# Side-chain swaps in a minibinder against a Neptunomonas MEMO1 family protein

The target is the MEMO1 family protein SAMN05216175_11481 from Neptunomonas; the sequence shown may be a single domain of it.

Target sequence: MSIRPAAVAGLFYPPTKTDLYHLLSEMLPSRSPTHPKALIVPHAGYIYSGAIAGQGFSLLKKGESFDRVYLFGPNHRVPLEGCAVPESEFFSTPLGELPVDQKATAALLKLPSVIASDDVHAQEHCLEVQLPFLQYLHISAPIVPVVVGECPASVMADIIEPLLAEPKTLVIISTDLSHFHTYENALQIDAHTDLKIMNADHDIKPTEACGCHALNGFLLAVKRQSMTIKKMALGNSGDTVGDKNRVVGYGCYVVY

Starting design, an 82-residue minibinder: MKEKLIKILEKYIEEGLYNPDEMDEEVEKLAEENGVSLEELVDTLSDEELAYFHDIIGEAFIEYGGGQSIYFALKKVYEKRQ

The predicted pose of the binder on its target:
Amino acid sequence: MSIRPAAVAGLFYPPTKTDLYHLLSEMLPSRSPTHPKALIVPHAGYIYSGAIAGQGFSLLKKGESFDRVYLFGPNHRVPLEGCAVPESEFFSTPLGELPVDQKATAALLKLPSVIASDDVHAQEHCLEVQLPFLQYLHISAPIVPVVVGECPASVMADIIEPLLAEPKTLVIISTDLSHFHTYENALQIDAHTDLKIMNADHDIKPTEACGCHALNGFLLAVKRQSMTIKKMALGNSGDTVGDKNRVVGYGCYVVY
Amino acid sequence: MKEKLIKILEKYIEEGLYNPDEMDEEVEKLAEENGVSLEELVDTLSDEELAYFHDIIGEAFIEYGGGQSIYFALKKVYEKRQ
Repeated sequence: MSIRPAAVAGLFYPPTKTDLYHLLSEMLPSRSPTHPKALIVPHAGYIYSGAIAGQGFSLLKKGESFDRVYLFGPNHRVPLEGCAVPESEFFSTPLGELPVDQKATAALLKLPSVIASDDVHAQEHCLEVQLPFLQYLHISAPIVPVVVGECPASVMADIIEPLLAEPKTLVIISTDLSHFHTYENALQIDAHTDLKIMNADHDIKPTEACGCHALNGFLLAVKRQSMTIKKMALGNSGDTVGDKNRVVGYGCYVVY
Repeated sequence: MKEKLIKILEKYIEEGLYNPDEMDEEVEKLAEENGVSLEELVDTLSDEELAYFHDIIGEAFIEYGGGQSIYFALKKVYEKRQ
């Protein structure tokens, strides 16, 4: 039984079960579930973007029974063309282990754009930081973690679109927005990116969102299926504790 | 090799850590030129230097998402010395 250990516990989020659970309780407001098919959520440290991510996760029903949860997000460290799924059978956080869906992973590996690589996943935080939200909500479904490098929007859409049609499948797209602009400039840039997302326009640039490759494929799939996008939050790191002279943008969206 | 490592890290810190991938590339090149891993390169730092760089580069990582290679090397050595 192979386990991917937490790479960023104690940095992006608290390292102990007690502290992590407490912080999650603050970031997940009480809401009536609306059962979104997909979420778009940021992946900075919880002090910066956790509350914004919580706006989307809070619309899931606590204990909801999914068959599986797909997570798509960018490669921050290891260069990658196409997609990488893990070889590990489990991911771990301070809240426990999450099983990787072996059948769904094997199905993805049949595609020419998908490789298996634990190295791509080992230190990649963008999917890991989403897992405590699922665990807090008692969503025990197996996960399908997919790191997405350079990949055409049409290829990603062909992967994602059938998933959006599967009953009891949740899709999570992990991305931050703009990086390294002043607060005022980030507001303008991210407002433009927000319009693209809300119109399902799959022309998001790498400078507009770090997860643009997965996001563009997702938006194309959403448009093909005529799904509804709702904005839950738009902000940046300067809204919390970040330096307003250089901020990172965050958005949260749910899709029905 | 420690003095060159510190010069590289201080350069990028003075610039506001806006180019963390370039910082990783320069540090990786320094490690390669000296025939060592990043962990071995970072292990040349004093306890005080290590704590300083671990903290400031870690803060940039959780906000900006870059500089992962040097951060994970710093983290590994930092935790080993605890």

The site consists mostly of loops. It includes nonpolar target residues such as Leu11, Phe12 and Phe180, the helical residues Tyr48 and His125, and the charged Arg77, Asp243 and Arg246. All structures and binding outcomes described here are computed, not measured. Each variant is made from, and compared with, the best design so far, called the reference. Swaps always refer to the binder.

## 1. I62L

Incorporating I62L is predicted to reduce affinity. Binder Ile62, in helix 4, rests against target Leu11, Phe12 and Tyr48 and shares a backbone hydrogen bond with Gly45. The variant cannot be placed reliably on the target. Leucine is the same size but branches farther from the backbone, so shape may matter here.

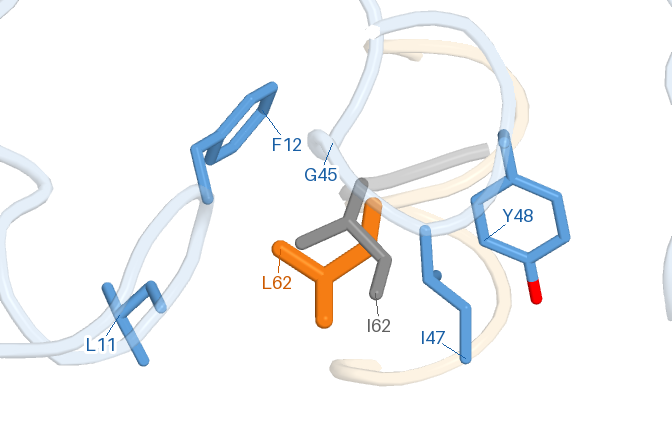
I62L near target Leu11, Phe12, Gly45 and Tyr48, with the old side chain gray, the new one orange and target residues blue. Only one of the repeated predictions is pictured each time, with dashes for its possible hydrogen bonds; a bond that most other predictions lack is treated as absent in the text.

## 2. Q68L

Q68L appears detrimental to predicted binding. Binder Gln68, in helix 5, lies against target His76 and Arg77 and hydrogen-bonds to His125 and the Arg77 backbone. No dependable binding mode emerges with leucine, plausibly because its side chain cannot satisfy these polar partners.

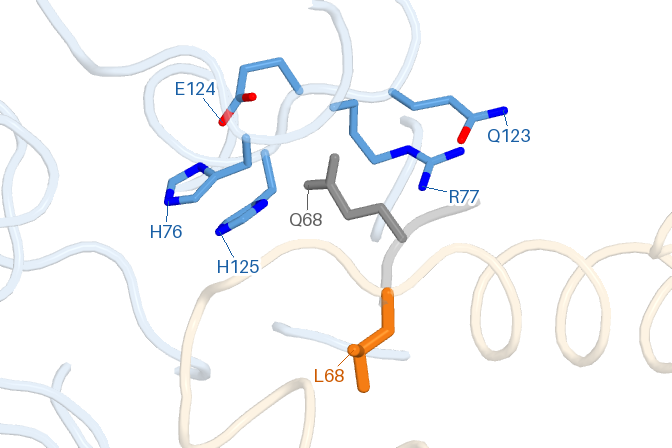
Q68L near target His76, Arg77 and His125.

## 3. E59D

Relative to the reference, E59D is expected to bind far worse. Binder Glu59, in helix 4, only grazes target Tyr48, and the variant's position on the target is uncertain. Aspartate keeps the charge but is shorter and less favorable in helices; the faint original contact does not explain so large a loss.

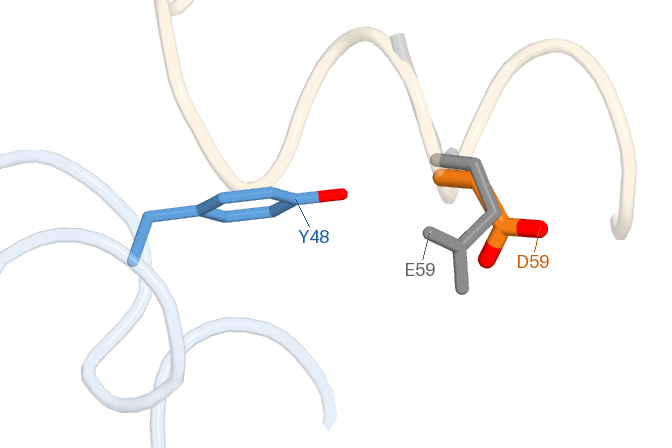
E59D near target Tyr48, with the variant superimposed on the earlier design's pose.

## 4. K75Y

Introducing K75Y lowers the predicted affinity. Binder Lys75, in helix 5, makes only marginal contact with target Ala7. Tyrosine replaces a flexible, charged side chain with a rigid ring and yields no trustworthy complex, leaving the cause unclear.

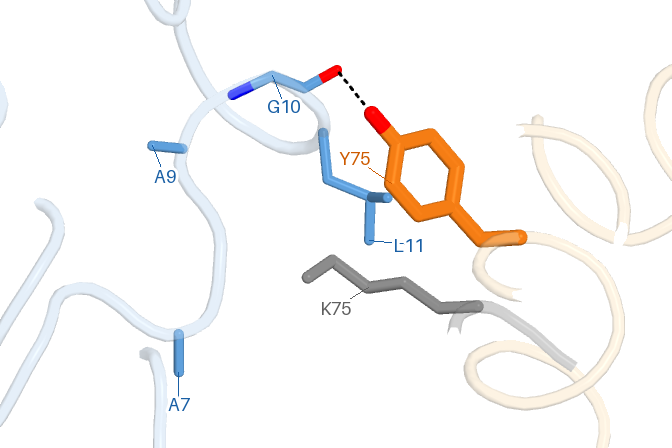
K75Y near target Ala7 and Leu11.

## 5. E59I/Y64L

E59I/Y64L appears highly detrimental to modelled binding. In helix 4, binder Glu59 brushes target Tyr48, while Tyr64 lies against Phe180, Arg246 and Val248 and hydrogen-bonds to Arg246 and, through its backbone, His179. The variant has no well-defined placement. Losing the tyrosine ring and hydroxyl is a plausible cause, but the two swaps cannot be separated.

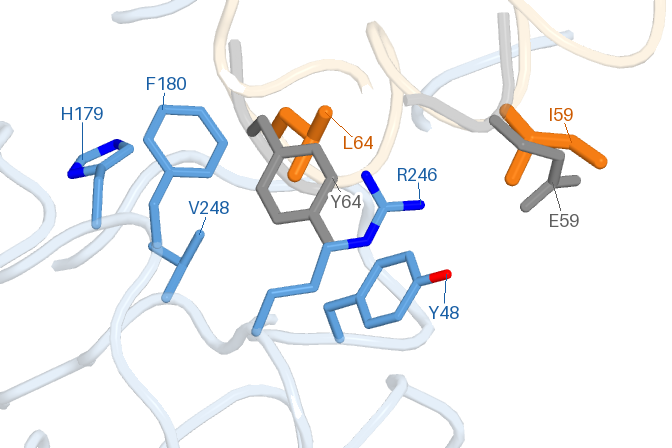
E59I/Y64L near target Tyr48, Phe180, Arg246 and Val248, with the variant superimposed on the earlier design's pose.

## 6. I62A

Compared with the reference, I62A is predicted to bind better, and it becomes the new reference. Binder Ala62 gives up isoleucine's contact with target Tyr48 but retains Leu11, Phe12 and the backbone bond to Gly45. Nearby, binder Glu63 leaves target Ser237 and hydrogen-bonds to the Asp243 backbone, while binder Gln68 loses its bond to His125. Together with I62L, this suggests a tight space where a small side chain lets the helix settle more comfortably.

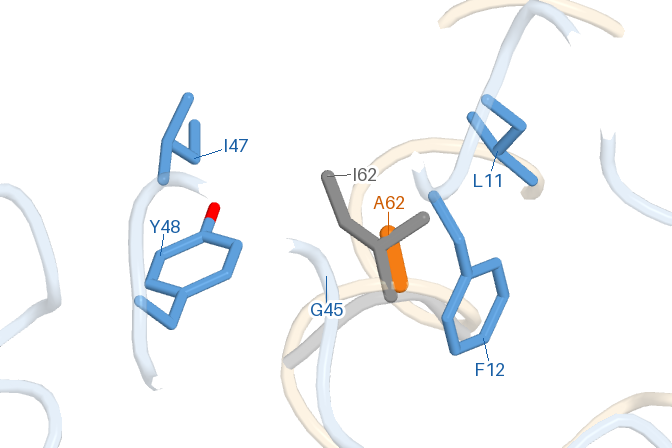
I62A near target Leu11, Phe12, Gly45 and Tyr48.

## 7. E63Q

Incorporating E63Q is predicted to boost affinity, and the swap is carried forward. Like the glutamate, binder Gln63 in helix 4 rests on target Tyr48 and hydrogen-bonds to the Asp243 backbone. Elsewhere, binder Tyr18 gains contact with target Phe180. A neutral amide may be preferable because it avoids placing a negative charge beside Asp243.

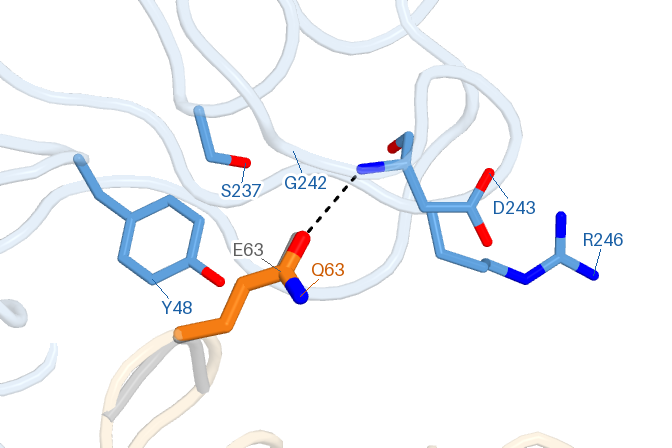
E63Q near target Tyr48, Ser237 and Asp243.

## 8. N19D

N19D appears inconsequential for predicted binding and is not kept. Neither asparagine nor aspartate at this binder loop position contacts the target consistently. Neighboring Tyr18 loses target Phe180 but gains a backbone hydrogen bond to Arg246, changes that may offset each other.

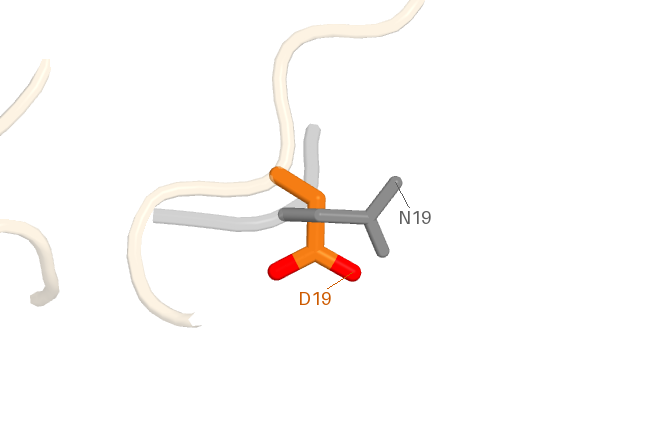
N19D, with no target residue close enough to be drawn.

## 9. Y18L

Relative to the reference, Y18L is expected to bind worse. Binder Tyr18, in the same loop, contacts both target Phe180 and Arg246, whereas leucine reaches only Arg246. In this sequence context, the smaller side chain may give up the Phe180 contact without compensation.

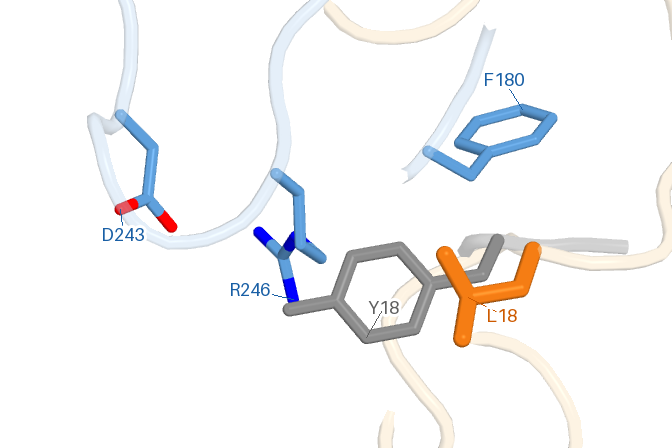
Y18L near target Phe180 and Arg246.

## 10. Y71W

Introducing Y71W leaves predicted affinity about the same, and the reference stands. Tyrosine and tryptophan at this position in binder helix 5 both rest on target Leu11. The larger ring finds no additional partner.

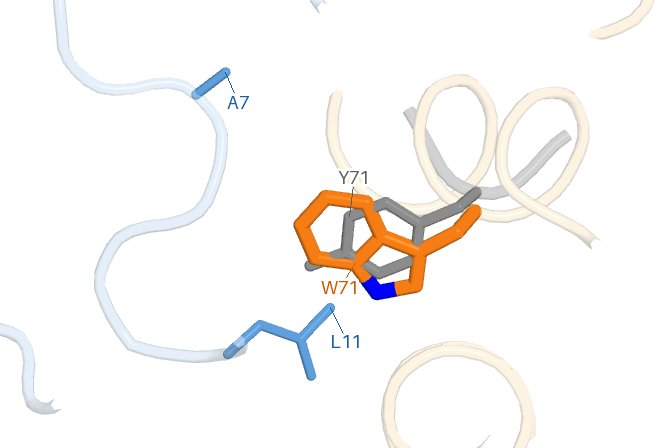
Y71W near target Ala7 and Leu11.

## 11. D24Y/E28W

D24Y/E28W appears unfavorable for modelled binding. In the reference, binder Asp24 and Glu28 in helix 2 both form salt bridges with target Arg77. Neither aromatic replacement keeps a lasting target contact, and binder Tyr64 loses target Val248. Removing the charge pairing probably contributes, although the share of each swap is unknown.

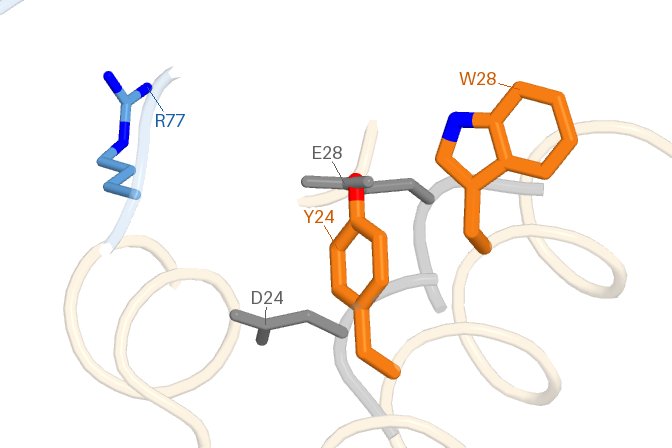
D24Y/E28W near target Arg77.

## 12. P20L/Y71L

Compared with the reference, P20L/Y71L is predicted to bind far worse. Binder Pro20, in helix 2, sits against target Phe180, which Leu20 fails to hold; Leu71 still contacts target Leu11. Binder Tyr18 also loses Phe180, Glu28 its salt bridge to Arg77, and Phe61 its contact with His125. New contacts form with target Leu11, Arg77 and Ser237 but seem not to compensate. Proline's rigidity may help position this region, though neither swap is tested alone.

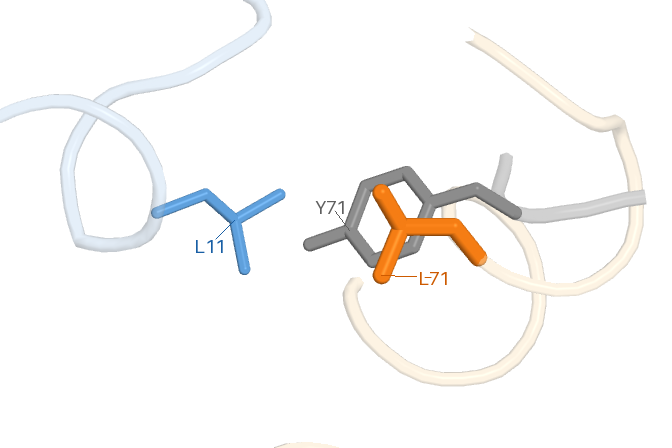
Y71L near target Leu11.

## 13. Y18L/N19D

Incorporating Y18L/N19D is predicted to raise affinity, and the pair joins the reference. Binder Leu18 lacks tyrosine's contact with target Phe180 and only skims Arg246. However, Asp19 now rests on Phe180, where Asn19 had no regular partner, and the backbone of binder Tyr12 hydrogen-bonds to Arg246. Separately, Y18L is unfavorable and N19D neutral, so the gain belongs to the combination, perhaps because the loop adopts a different fit.

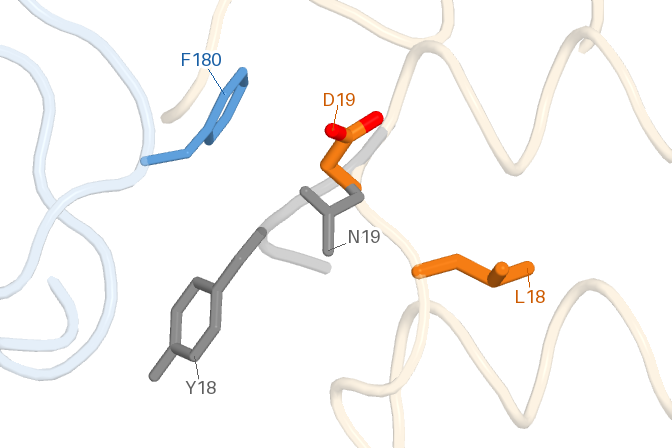
Y18L/N19D near target Phe180, with the old binder superimposed on the new pose.

## 14. I13V/G65A

I13V/G65A appears detrimental to predicted binding. In binder helix 1, Val13 loses isoleucine's faint contact with target Arg246, and the adjacent Tyr12 loses its backbone bond to that residue. In the loop after helix 4, Ala65 presses on target His76, which glycine only grazes, along with His125. Binder Gln63 also gains contact with target Ser237. A looser hold on Arg246 might outweigh these additions, but either swap could be responsible.

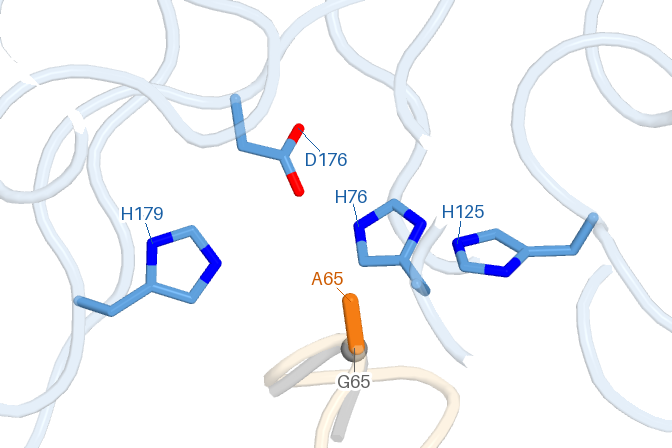
G65A near target His76, His125 and His179.

## 15. E59F/S69V

Relative to the reference, E59F/S69V is expected to bind far worse. In this reference, binder Glu59 rests on and hydrogen-bonds to target Tyr48, while Ser69 in helix 5 hydrogen-bonds to Arg77. The nonpolar replacements cannot make these bonds: Phe59 merely brushes Leu11 and Tyr48, and Val69 brushes Arg77. Binder Asp24 also loses its salt bridge to Arg77 and Tyr12 its bond to Arg246, although Gln68 gains contact with His76. The lost polar pairings are a likely cause, with neither swap isolated.

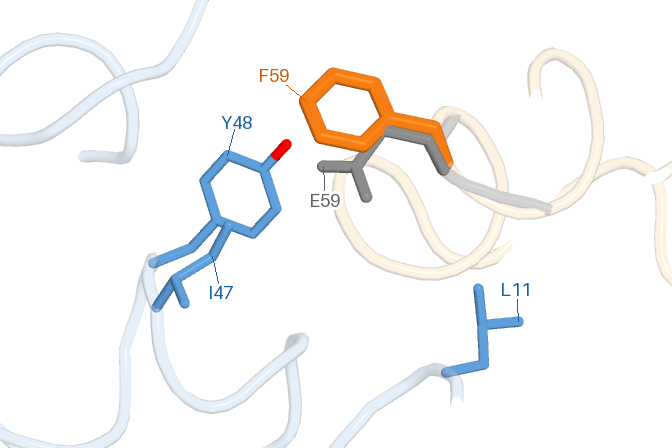
E59F near target Leu11, Ile47 and Tyr48.

## 16. Y71W

Introducing Y71W into the reference that carries Y18L/N19D does not appreciably alter predicted affinity, and it is not retained. Tryptophan, like tyrosine, contacts target Leu11. The backbones of binder Leu18 and Tyr64 gain hydrogen bonds to target Arg246 and His179, respectively, while the bonds from binder Tyr12 to Arg246 and Glu59 to Tyr48 disappear. Either ring seems adequate here.

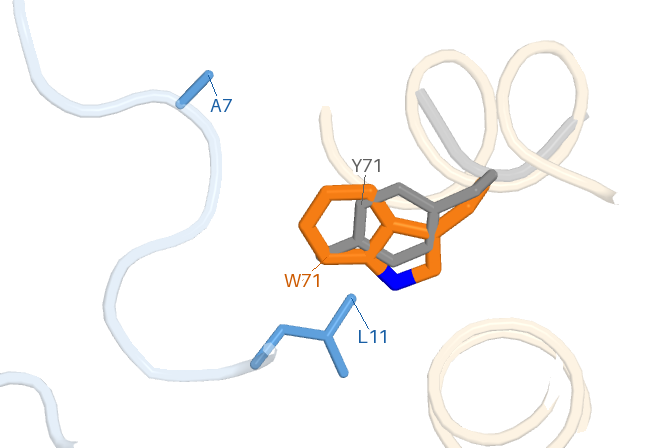
Y71W near target Ala7 and Leu11.

## 17. G65S

G65S appears neutral for modelled binding, so the reference is unchanged. Where binder Gly65 scarcely meets target His76 and His125, serine rests on the former and hydrogen-bonds to the latter. Binder Tyr64 also gains a backbone bond to target His179. The added contacts bring no evident benefit, possibly because they are offset by lost loop flexibility or the cost of burying a hydroxyl.

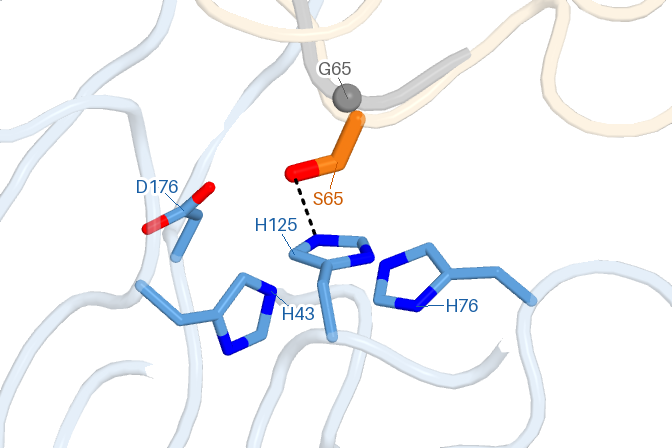
G65S near target His43, His76, His125 and Asp176.

## The final design and the target's preferences

The best design is variant 13, carrying Y18L/N19D/I62A/E63Q. It is predicted to bind far better than the starting design, and its interface is modelled with confidence.

Final sequence: MKEKLIKILEKYIEEGLLDPDEMDEEVEKLAEENGVSLEELVDTLSDEELAYFHDIIGEAFAQYGGGQSIYFALKKVYEKRQ

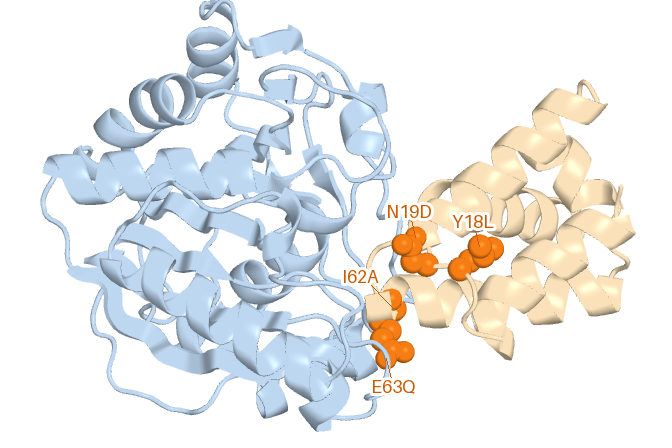
The final complex, with the target pale blue, the binder pale orange and side chains that differ from the start as orange spheres.

The predictions favor an interface centered on binder helices 4 and 5. Small Ala62 fits against target Leu11 and Phe12, and neutral Gln63 suits the surroundings of Asp243. Aromatic residues cover the nonpolar surfaces: binder Phe61 meets target Val8, Leu11, Phe12 and His125; Tyr64 meets Phe180, Arg246 and Val248; and Phe72 meets Ala7 and Gln123. Phe61 and Phe72 are never varied, so their importance is inferred from contacts alone. Tyrosine or tryptophan serves at position 71, and glycine or serine at 65.

Around target Arg77, the predictions favor acidic binder residues at 24 and 28 and hydrogen-bonding ones at 68 and 69. They also favor keeping binder Glu59 beside target Tyr48, and Pro20 with the Leu18/Asp19 pair near target Phe180.

The same predictions argue against leucine at 62, aspartate at 59, tyrosine at 75, and Leu18 without Asp19. Replacing the binder's polar contact residues with hydrophobic ones is disfavored throughout, although much of that evidence comes from paired swaps.